Researcher: Which surface does the binder cover? It is an antibody Fv against a bacterial MerR HTH family regulatory protein.

The target sequence is: MSTMQTELIIVSEYCQKCHIEPSFIEMLEEGGLINVRTEAGKHYLLVSELPNVERYSRMYYDLSINMEGIDAIHHMLERMDDMRREITSLRKQLLLFREREIEEADW

The starting design is: VH: QVQLQQSGPELVRPGASVKMSCKASGYTFTRDHIHWVKQRPGQALEWIGMILLGNGGTTLNQKFRGKATLNVDKSSNTAYMQLSSLTSEDSAVYYCARLFQDDGYWGQGTTLTVSS VL: DIQMTQSPASLSASVGETVTITCRASENVYDYLTWYQQKQGKSPQLLVYNADNLAEGVPSRFSGSGSGTQFSLKINSLQPEDFGGYFCQHMYKDPYTFGGGTKLEVK

Predicted structure:
């Protein structure tokens, strides 16, 4: 639950504009791949989720990847993001180490 | 204009199988499921299952597992339903439909009569 | 499976009257409820989608309302062409079950 304003769009409206079945969105939510909000008996998508929804829709509709495959790809992408963050962190530590060695060598 | 053209009536004997078709025309987008629905005379509609024209992804009502098999021919934009081990309980009108929100298009129905 | 209970099963009314048909879902289906009209010997035709949106070409005397588990179809000022069968269907998650139907007959 957010204490700050988050931008929302009605699932049915987004789906109509993007030619996505609302049931596909519900399958994604049931699988834990996205989160939806409920207000006044309607489901809403967070605008921040839309890039992921678009990505999953291309996998499902265009590339013939089933929901199990989308879930596997999601986990692979998360692992890749984790590795990328670790690489960035290690590069920072290496840079600091090189700067410290240069300073110590300049006597 | 979207149209769903179903195959003609079928008269078959108990124990046989039948395959009926649903050809979609008038649109270029296949991101929707084709739904199959059964209606016996004087009874409510029963949802059989659905299949995605673009990739053949299928979901079937548990009540019809072993009875109905759904397939697509992507090149002809045609969905198929096969019903097996037919009994008099299978005599009905079968519809295919596109149930995408404001696009509720139904085929004309295929009448199946299973007669001993 | 989500069960749809539609009432009444049969309804007699005169031209000019206002009638209401209801559907109850056994579980929350949010606003994913569709209403159809089916004339004798014909395919169903869409009237209302997502609980309260009129399909294109449907007269404004038809209206849908409700969310969650309780839904209504209201027909104001009945016309001769409105007599026939009416069904609801939820589109939340499979199986996408139908209500038992309502037969609207001229009094």
């Amino acid at each position: 639950m957010s204490t700050m304003q988050t931008e929302l769009i009605i699932v049915s409206e987004y789906c109509q504009k993007c030619h996505i079945e609302p049931s596909f969105i519900e399958m994604l939510e049931e699988g834990g791949l996205i989160n939806v909000r409920t207000e006044a008996g309607k489901h809403y998508l967070l605008v921040s989720e839309l890039p992921n929804v678009e990505r999953y829709s291309r996998m499902y509709y265009d590339l013939s990847i089933n929901m199990e495959g989308i879930d596997a790809i999601h986990h692979m992408l998360e692992r890749m993001d984790d590795m990328r963050r670790e690489i960035t962190s290690l590069r920072k530590q290496l840079l600091l180490f090189r700067e410290r060695e240069i300073e110590e060598a300049d006597w | 204009q979207v149209q769903l053209q179903q195959s003609g009536p079928e008269l078959v004997r108990p124990g046989a199988s039948v395959k009926m078709s649903c050809k979609a025309s008038g649109y270029t987008f296949t991101r929707d499921h084709i739904h199959w629905v059964k209606q016996r005379p004087g009874q409510a509609l029963e949802w059989i299952g659905m299949i995605l024209l673009g990739n053949g992804g299928t979901t079937l009502n548990q009540k019809f597992r072993g009875k109905a098999t759904l397939n697509v021919d992507k090149s002809s934009n045609t969905a198929y339903m096969q019903l097996s081990s037919l009994t008099s309980e299978d005599s009905a009108v079968y519809y295919c439909a596109r149930l995408f929100q404001d696009d509720g298009y139904w085929g004309q129905g295929t009448t199946l009569t299973v007669s001993s | 499976d989500i069960q749809m209970t539609q009432s009444p099963a049969s309804l007699s009314a005169s031209v000019g009257e206002t009638v209401t048909i209801t559907c109850r879902a056994s579980e929350n289906v949010y606003d994913y409820l569709t209403w159809y009209q089916q004339k004798q010997g014909k395919s169903p035709q869409l009237l209302v989608y997502n609980a309260d949106n009129l399909a294109e070409g449907v007269p404004s005397r038809f209206s849908g309302s409700g969310s969650g588990t309780q839904f209504s179809l209201k027909i104001n000022s009945l016309q001769p062409e409105d007599f026939g069968g009416y069904f609801c269907q939820h589109m939340y998650k499979d199986p996408y079950t139908f209500g038992g139907g309502t037969k609207l007959e001229v009094k």

Modeller: It covers a largely helical face, from Ser12 to Glu26, along with a patch around Tyr61 and a strand and loop around His43. Numbering is sequential along each chain; antibody residues are marked VH or VL, and unmarked residues are the target's. All structures and binding effects here are model predictions, so experiments might show something different.

Researcher: What happens with VH Arg31Lys/Arg98Ser and VL Tyr30Phe/Tyr96Met?

Modeller: Predicted binding is reduced. In CDR-H1, VH Arg31 lies against Tyr61 and forms a salt bridge with Asp62, whereas lysine hardly reaches either. VL Met96 loses most of the tyrosine's contact with Ser23, and VH Ser98 loses a marginal one with His19. VL Phe30 keeps the old packing. The losses may add up, but none is isolated.

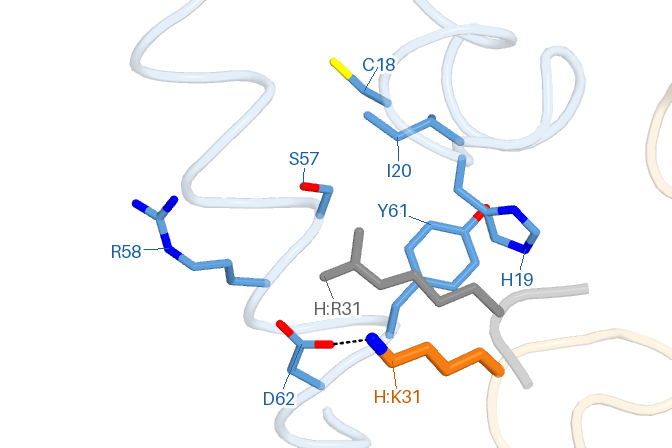
VH Arg31Lys is shown near Tyr61 and Asp62, with the old side chain gray, the new one orange and target residues blue. These views use one predicted model apiece and draw its polar contacts as dashes; the description keeps to bonds found in a majority of the models.

Researcher: And VH Arg31Asp with VL Asp31Glu?

Modeller: This variant has reduced predicted binding, and its placement is uncertain. An aspartate facing Asp62 could turn attraction into repulsion, while the longer glutamate might disturb VL Asp31's salt bridge with Lys42. Both explanations are conjecture.

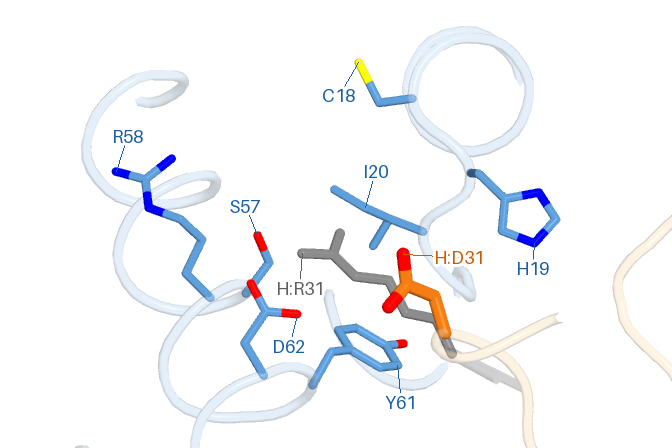
VH Arg31Asp is shown with Tyr61 and Asp62.

Researcher: What does VH His33Leu do alone?

Modeller: It greatly reduces predicted binding, leaving no reliable pose. This CDR-H1 histidine hydrogen-bonds to Glu21 and rests against Tyr60. Leucine's side chain cannot donate a hydrogen bond, so the carboxylate probably loses an important partner.

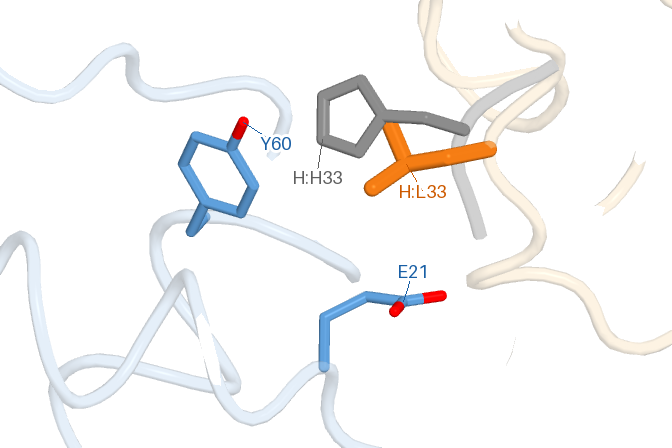
VH His33Leu is shown with Glu21 and Tyr60.

Researcher: How about VH Arg31Ala/His33Arg?

Modeller: Predicted binding is reduced. VH Arg33 makes a salt bridge with Glu21 but loses the histidine's hydrogen bonds and Tyr60 contact. VH Ala31 still touches Tyr61 but cannot pair with Asp62. Nearby, VH Asp32 loses its hydrogen bond to His19. The new charge pair apparently does not compensate.

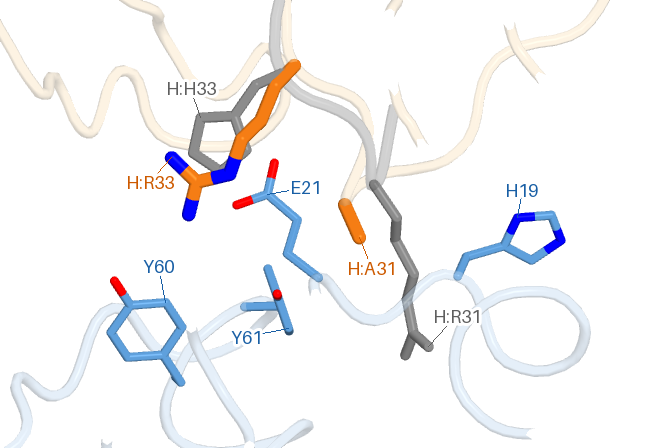
VH Arg31Ala/His33Arg is shown with His19, Glu21, Tyr60 and Tyr61, the old binder laid onto the new pose.

Researcher: What about VL Tyr30Lys/Tyr92Ser?

Modeller: The pair reduces predicted binding. In CDR-L1, VL Tyr30 covers Thr38, Gly41 and His43; lysine keeps His43 but turns toward Glu26 and Glu29, forming salt bridges. In CDR-L3, serine gives up most of VL Tyr92's packing against Glu26. Exposed salt bridges often gain little over solvation, and may not repay the loss of two rings.

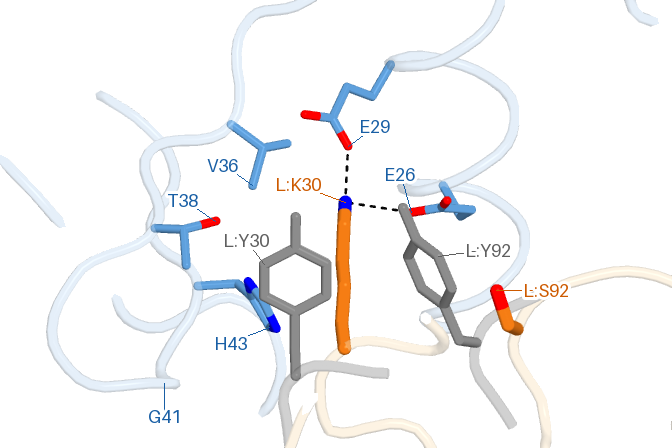
VL Tyr30Lys/Tyr92Ser is shown with Glu26, Glu29, Thr38, Gly41 and His43.

Researcher: How does VL Asp94Leu fare?

Modeller: Predicted binding is improved, making this the best design so far. The CDR-L3 aspartate has no lasting contact, whereas leucine settles against Ser23. VL Tyr32 also gains a hydrogen bond to His43, although a few hydrogen bonds elsewhere disappear. Added packing and one less negative charge near an acidic surface could both help.

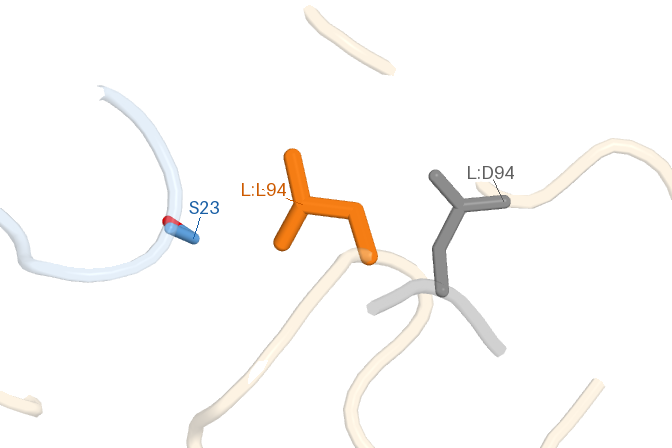
VL Asp94Leu is shown with Ser23.

Researcher: On that design, what does VL Lys93Arg do?

Modeller: It leaves predicted binding essentially unchanged and is not kept. The lysine rests against Glu26, while arginine only grazes Ser23, Glu26 and Glu30. The charge is preserved, with no firm new interaction.

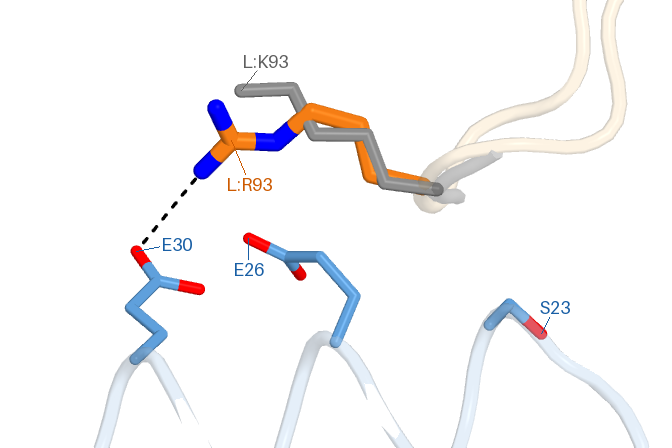
VL Lys93Arg is shown with Ser23, Glu26 and Glu30.

Researcher: And VH Phe29Leu/Asn55Leu with VL Tyr32Ile/Lys93Arg?

Modeller: Together they improve predicted binding, and all are carried forward. In CDR-H2, VH Leu55 trades asparagine's hydrogen bond to the Tyr61 backbone for hydrophobic contact with Leu63, and VH Gly57 gains a backbone hydrogen bond to Ser64. VL Ile32 keeps the tyrosine's contact with Pro22 but lets go of His43. VL Arg93 now forms a salt bridge with Glu26. Neither residue at VH 29 makes steady contact here. No single replacement can take the credit.

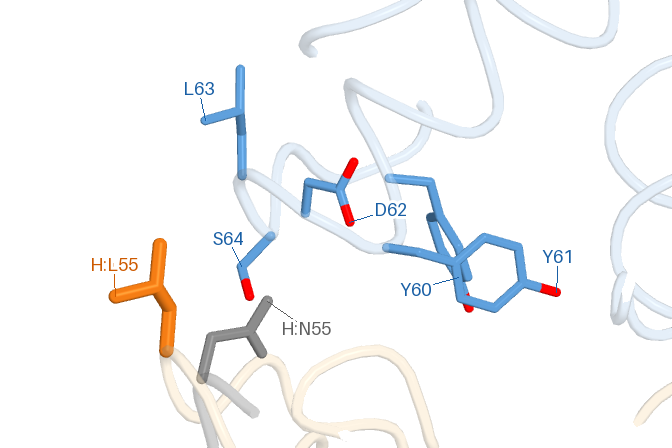
VH Asn55Leu is shown with Tyr61, Leu63 and Ser64.

Researcher: What does VH Arg31Lys do by itself in this background?

Modeller: Predicted binding is about unchanged, so arginine stays. Lysine still lies against Tyr61 but loses the salt bridge with Asp62. That bridge therefore seems dispensable here, at least while the side chain remains long and positive.

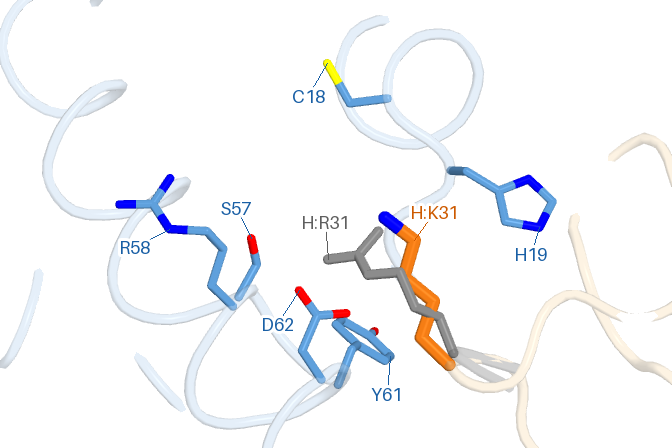
VH Arg31Lys is shown with Tyr61 and Asp62.

Researcher: What comes of VL Asp31Asn/Met91Ser?

Modeller: Improved predicted binding, and a new best design so far. By now VL Asp31 hydrogen-bonds to Ser12, and asparagine does the same without the charge. VL position 91 only brushes Pro22 and Ser23, before and after. Elsewhere, VH Leu29 meets His19, VH Arg31 bonds to the Ser57 backbone, and VH His33 regains packing on Glu21. The fit may shift subtly, since the replaced residues' own contacts do not explain the gain.

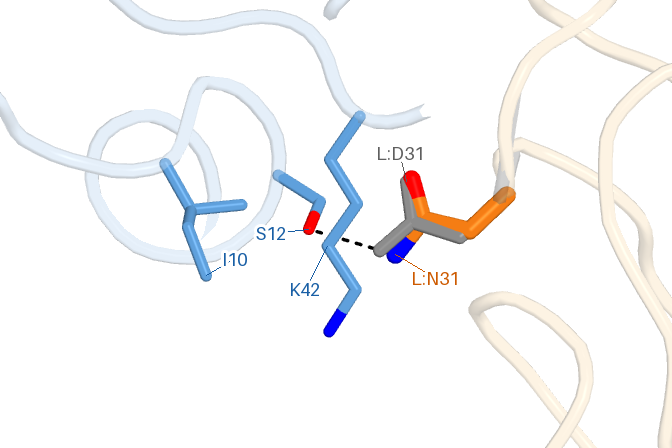
VL Asp31Asn is shown with Ile10, Ser12 and Lys42.

Researcher: What about VL Arg93Met?

Modeller: Predicted binding is sharply reduced, and the complex cannot be placed with confidence. Methionine is long but neutral, so it cannot reproduce arginine's salt bridge with Glu26. As lysine and arginine perform alike in the earlier comparison, positive charge is probably what matters here.

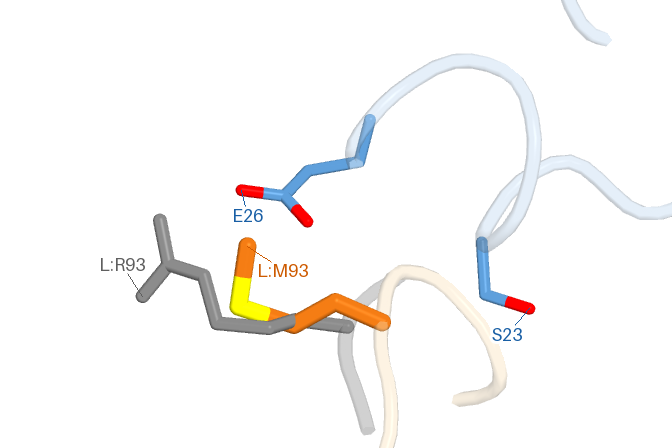
VL Arg93Met is shown with Ser23 and Glu26, the variant laid onto the earlier design's pose.

Researcher: How do VH Phe100Gly/Asp102Leu and VL Tyr49Arg/Tyr96Phe fare together?

Modeller: They greatly reduce predicted binding, and the antibody adopts a different pose. Glycine removes the CDR-H3 ring that covers His19, Ile20 and Glu21, and VL Phe96 lacks the hydroxyl for bonding to Ser23. VH Leu102 and VL Phe96 end up against Arg58 and Pro51 respectively, while the framework's VL Arg49 finds no steady partner. Losing the ring and hydroxyl plausibly unseats the antibody, though the effects cannot be separated.

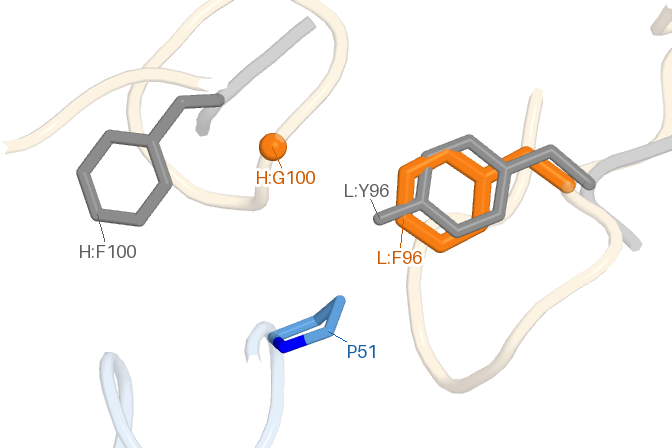
VH Phe100Gly and VL Tyr96Phe are shown with Pro51, the old binder laid onto the new pose.

Researcher: And VH Leu55Thr/Gln101His/Asp102Pro with VL Tyr30Lys?

Modeller: Predicted binding is reduced. VH Thr55 exchanges the Leu63 contact for a hydrogen bond to Ser64. VH His101 keeps a hydrogen bond to Gln16 but lacks glutamine's bond to the Ser12 backbone and its packing on Cys15 and Gln16. VH Pro102 stays peripheral. VL Lys30 again pairs with Glu26 and Glu29, abandoning Thr38 and Lys42. Lost packing may outweigh the new polar contacts.

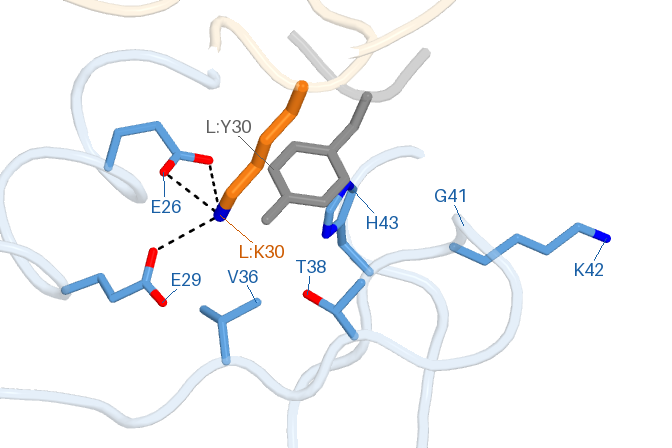
VL Tyr30Lys is shown with Glu26, Glu29, Thr38, Lys42 and His43.

Researcher: What happens with VH Gly57Trp and VL Tyr96Lys?

Modeller: There is a large reduction in predicted binding. Tryptophan spreads over Ser64, Ile65 and Asn66, but glycine's backbone hydrogen bond to Ser64 goes. VL Lys96 leaves Ser23 for a salt bridge with Glu21, and VH Arg31 loses its bonds to Ser57. The bulky ring may displace CDR-H2, or the missing tyrosine may be the greater cost.

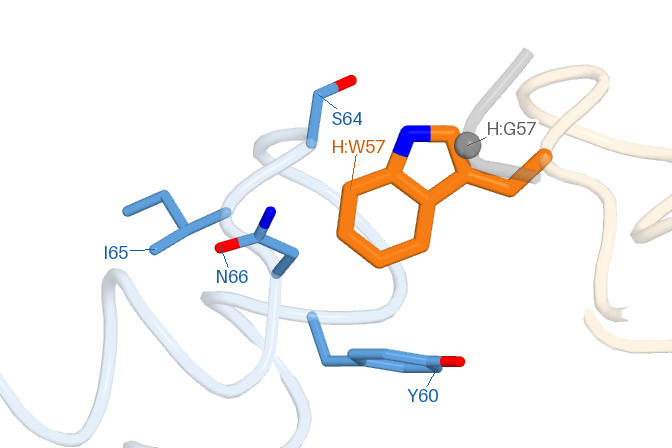
VH Gly57Trp is shown with Tyr60, Ser64, Ile65 and Asn66.

Researcher: How about VH Thr30Arg with VL Asn50Phe?

Modeller: Predicted binding is effectively unchanged, and neither is kept. VH position 30 stays at the fringe of Tyr61. In CDR-L2, phenylalanine packs against Ser12 and Pro22, where asparagine makes little contact. However, VH Gln101 swaps its bonds to the Ser12 and Gln16 backbones for one to Ile20, so gains and losses may cancel.

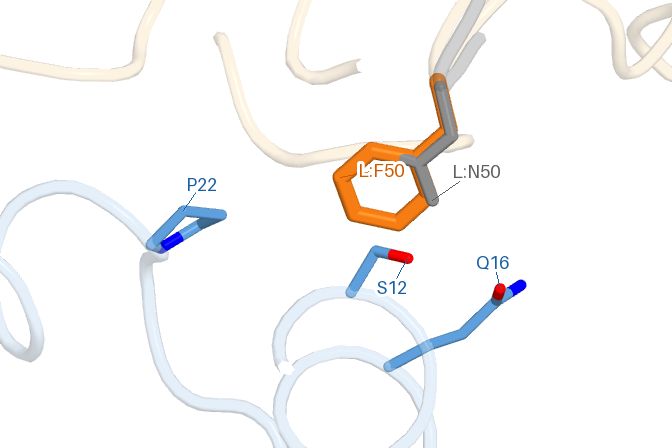
VL Asn50Phe is shown with Ser12, Gln16 and Pro22.

Researcher: And VH His35Thr/Leu52Ile with VL Tyr92Gln/Tyr96Trp?

Modeller: Predicted binding is much reduced, with no trustworthy pose from which to read new contacts. Beforehand, VH His35 lies just within reach of Glu21, VH Leu52 rests on Tyr61, VL Tyr92 on Glu26, and VL Tyr96 bonds to Ser23. Altered shapes and the missing tyrosine hydroxyl at VL 96 could all contribute.

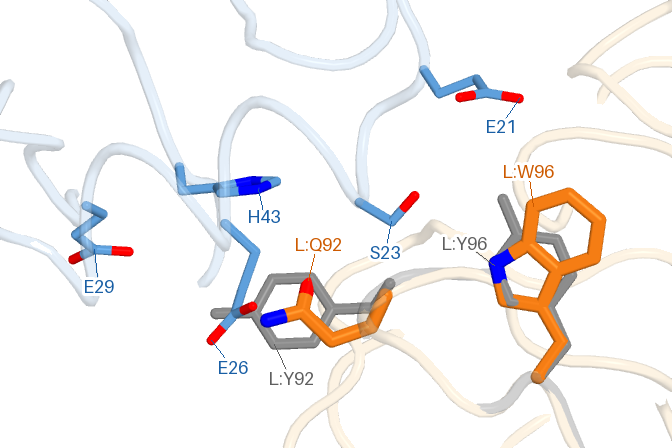
VL Tyr92Gln/Tyr96Trp is shown with Glu21, Ser23 and Glu26, the variant laid onto the earlier design's pose.

Researcher: Which design comes out best overall?

Modeller: The one carrying VH Phe29Leu/Asn55Leu and VL Asp31Asn/Tyr32Ile/Met91Ser/Lys93Arg/Asp94Leu. Its predicted binding is greatly improved over the start, and its interface is modelled with confidence.

Its sequence is: VH: QVQLQQSGPELVRPGASVKMSCKASGYTLTRDHIHWVKQRPGQALEWIGMILLGLGGTTLNQKFRGKATLNVDKSSNTAYMQLSSLTSEDSAVYYCARLFQDDGYWGQGTTLTVSS VL: DIQMTQSPASLSASVGETVTITCRASENVYNILTWYQQKQGKSPQLLVYNADNLAEGVPSRFSGSGSGTQFSLKINSLQPEDFGGYFCQHSYRLPYTFGGGTKLEVK

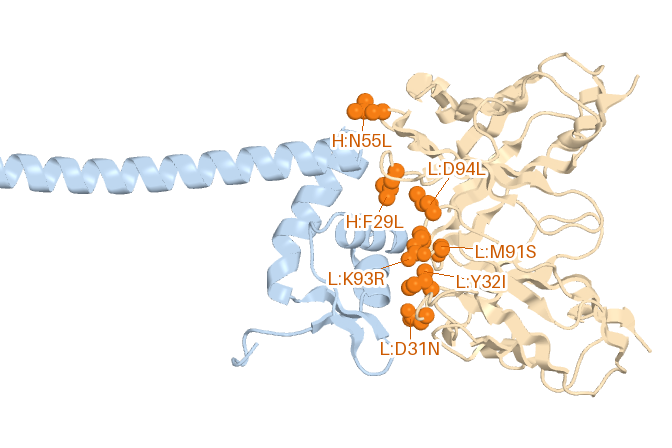
The whole final complex is shown with the target pale blue, the binder pale orange and side chains that differ from the start as orange spheres.

Researcher: What does this target want from a binder?

Modeller: The predictions favor specific partners for two glutamates: histidine at VH 33 to hydrogen-bond with Glu21, and a positive side chain at VL 93 for Glu26. They also favor leucine at VL 94 against Ser23. Single replacements support these choices, and arginine and lysine serve about equally at VH 31, beside Tyr61.

Less certainly, because the evidence comes from combined replacements, they favor aromatic cover: VH Phe100 over His19 to Glu21, VL Tyr30 by His43, VL Tyr92 on Glu26 and VL Tyr96 bonded to Ser23. The same caution applies to VH Leu55 against Leu63, VH Gly57 beside Ser64, and VH Gln101 and VL Asn31 bonding to Ser12.

They disfavor putting hydrophobic side chains in place of the glutamates' partners, and probably an acid facing Asp62. Every variant that trades a contacting tyrosine for lysine has reduced predicted binding, so a new salt bridge is no assurance of a better design.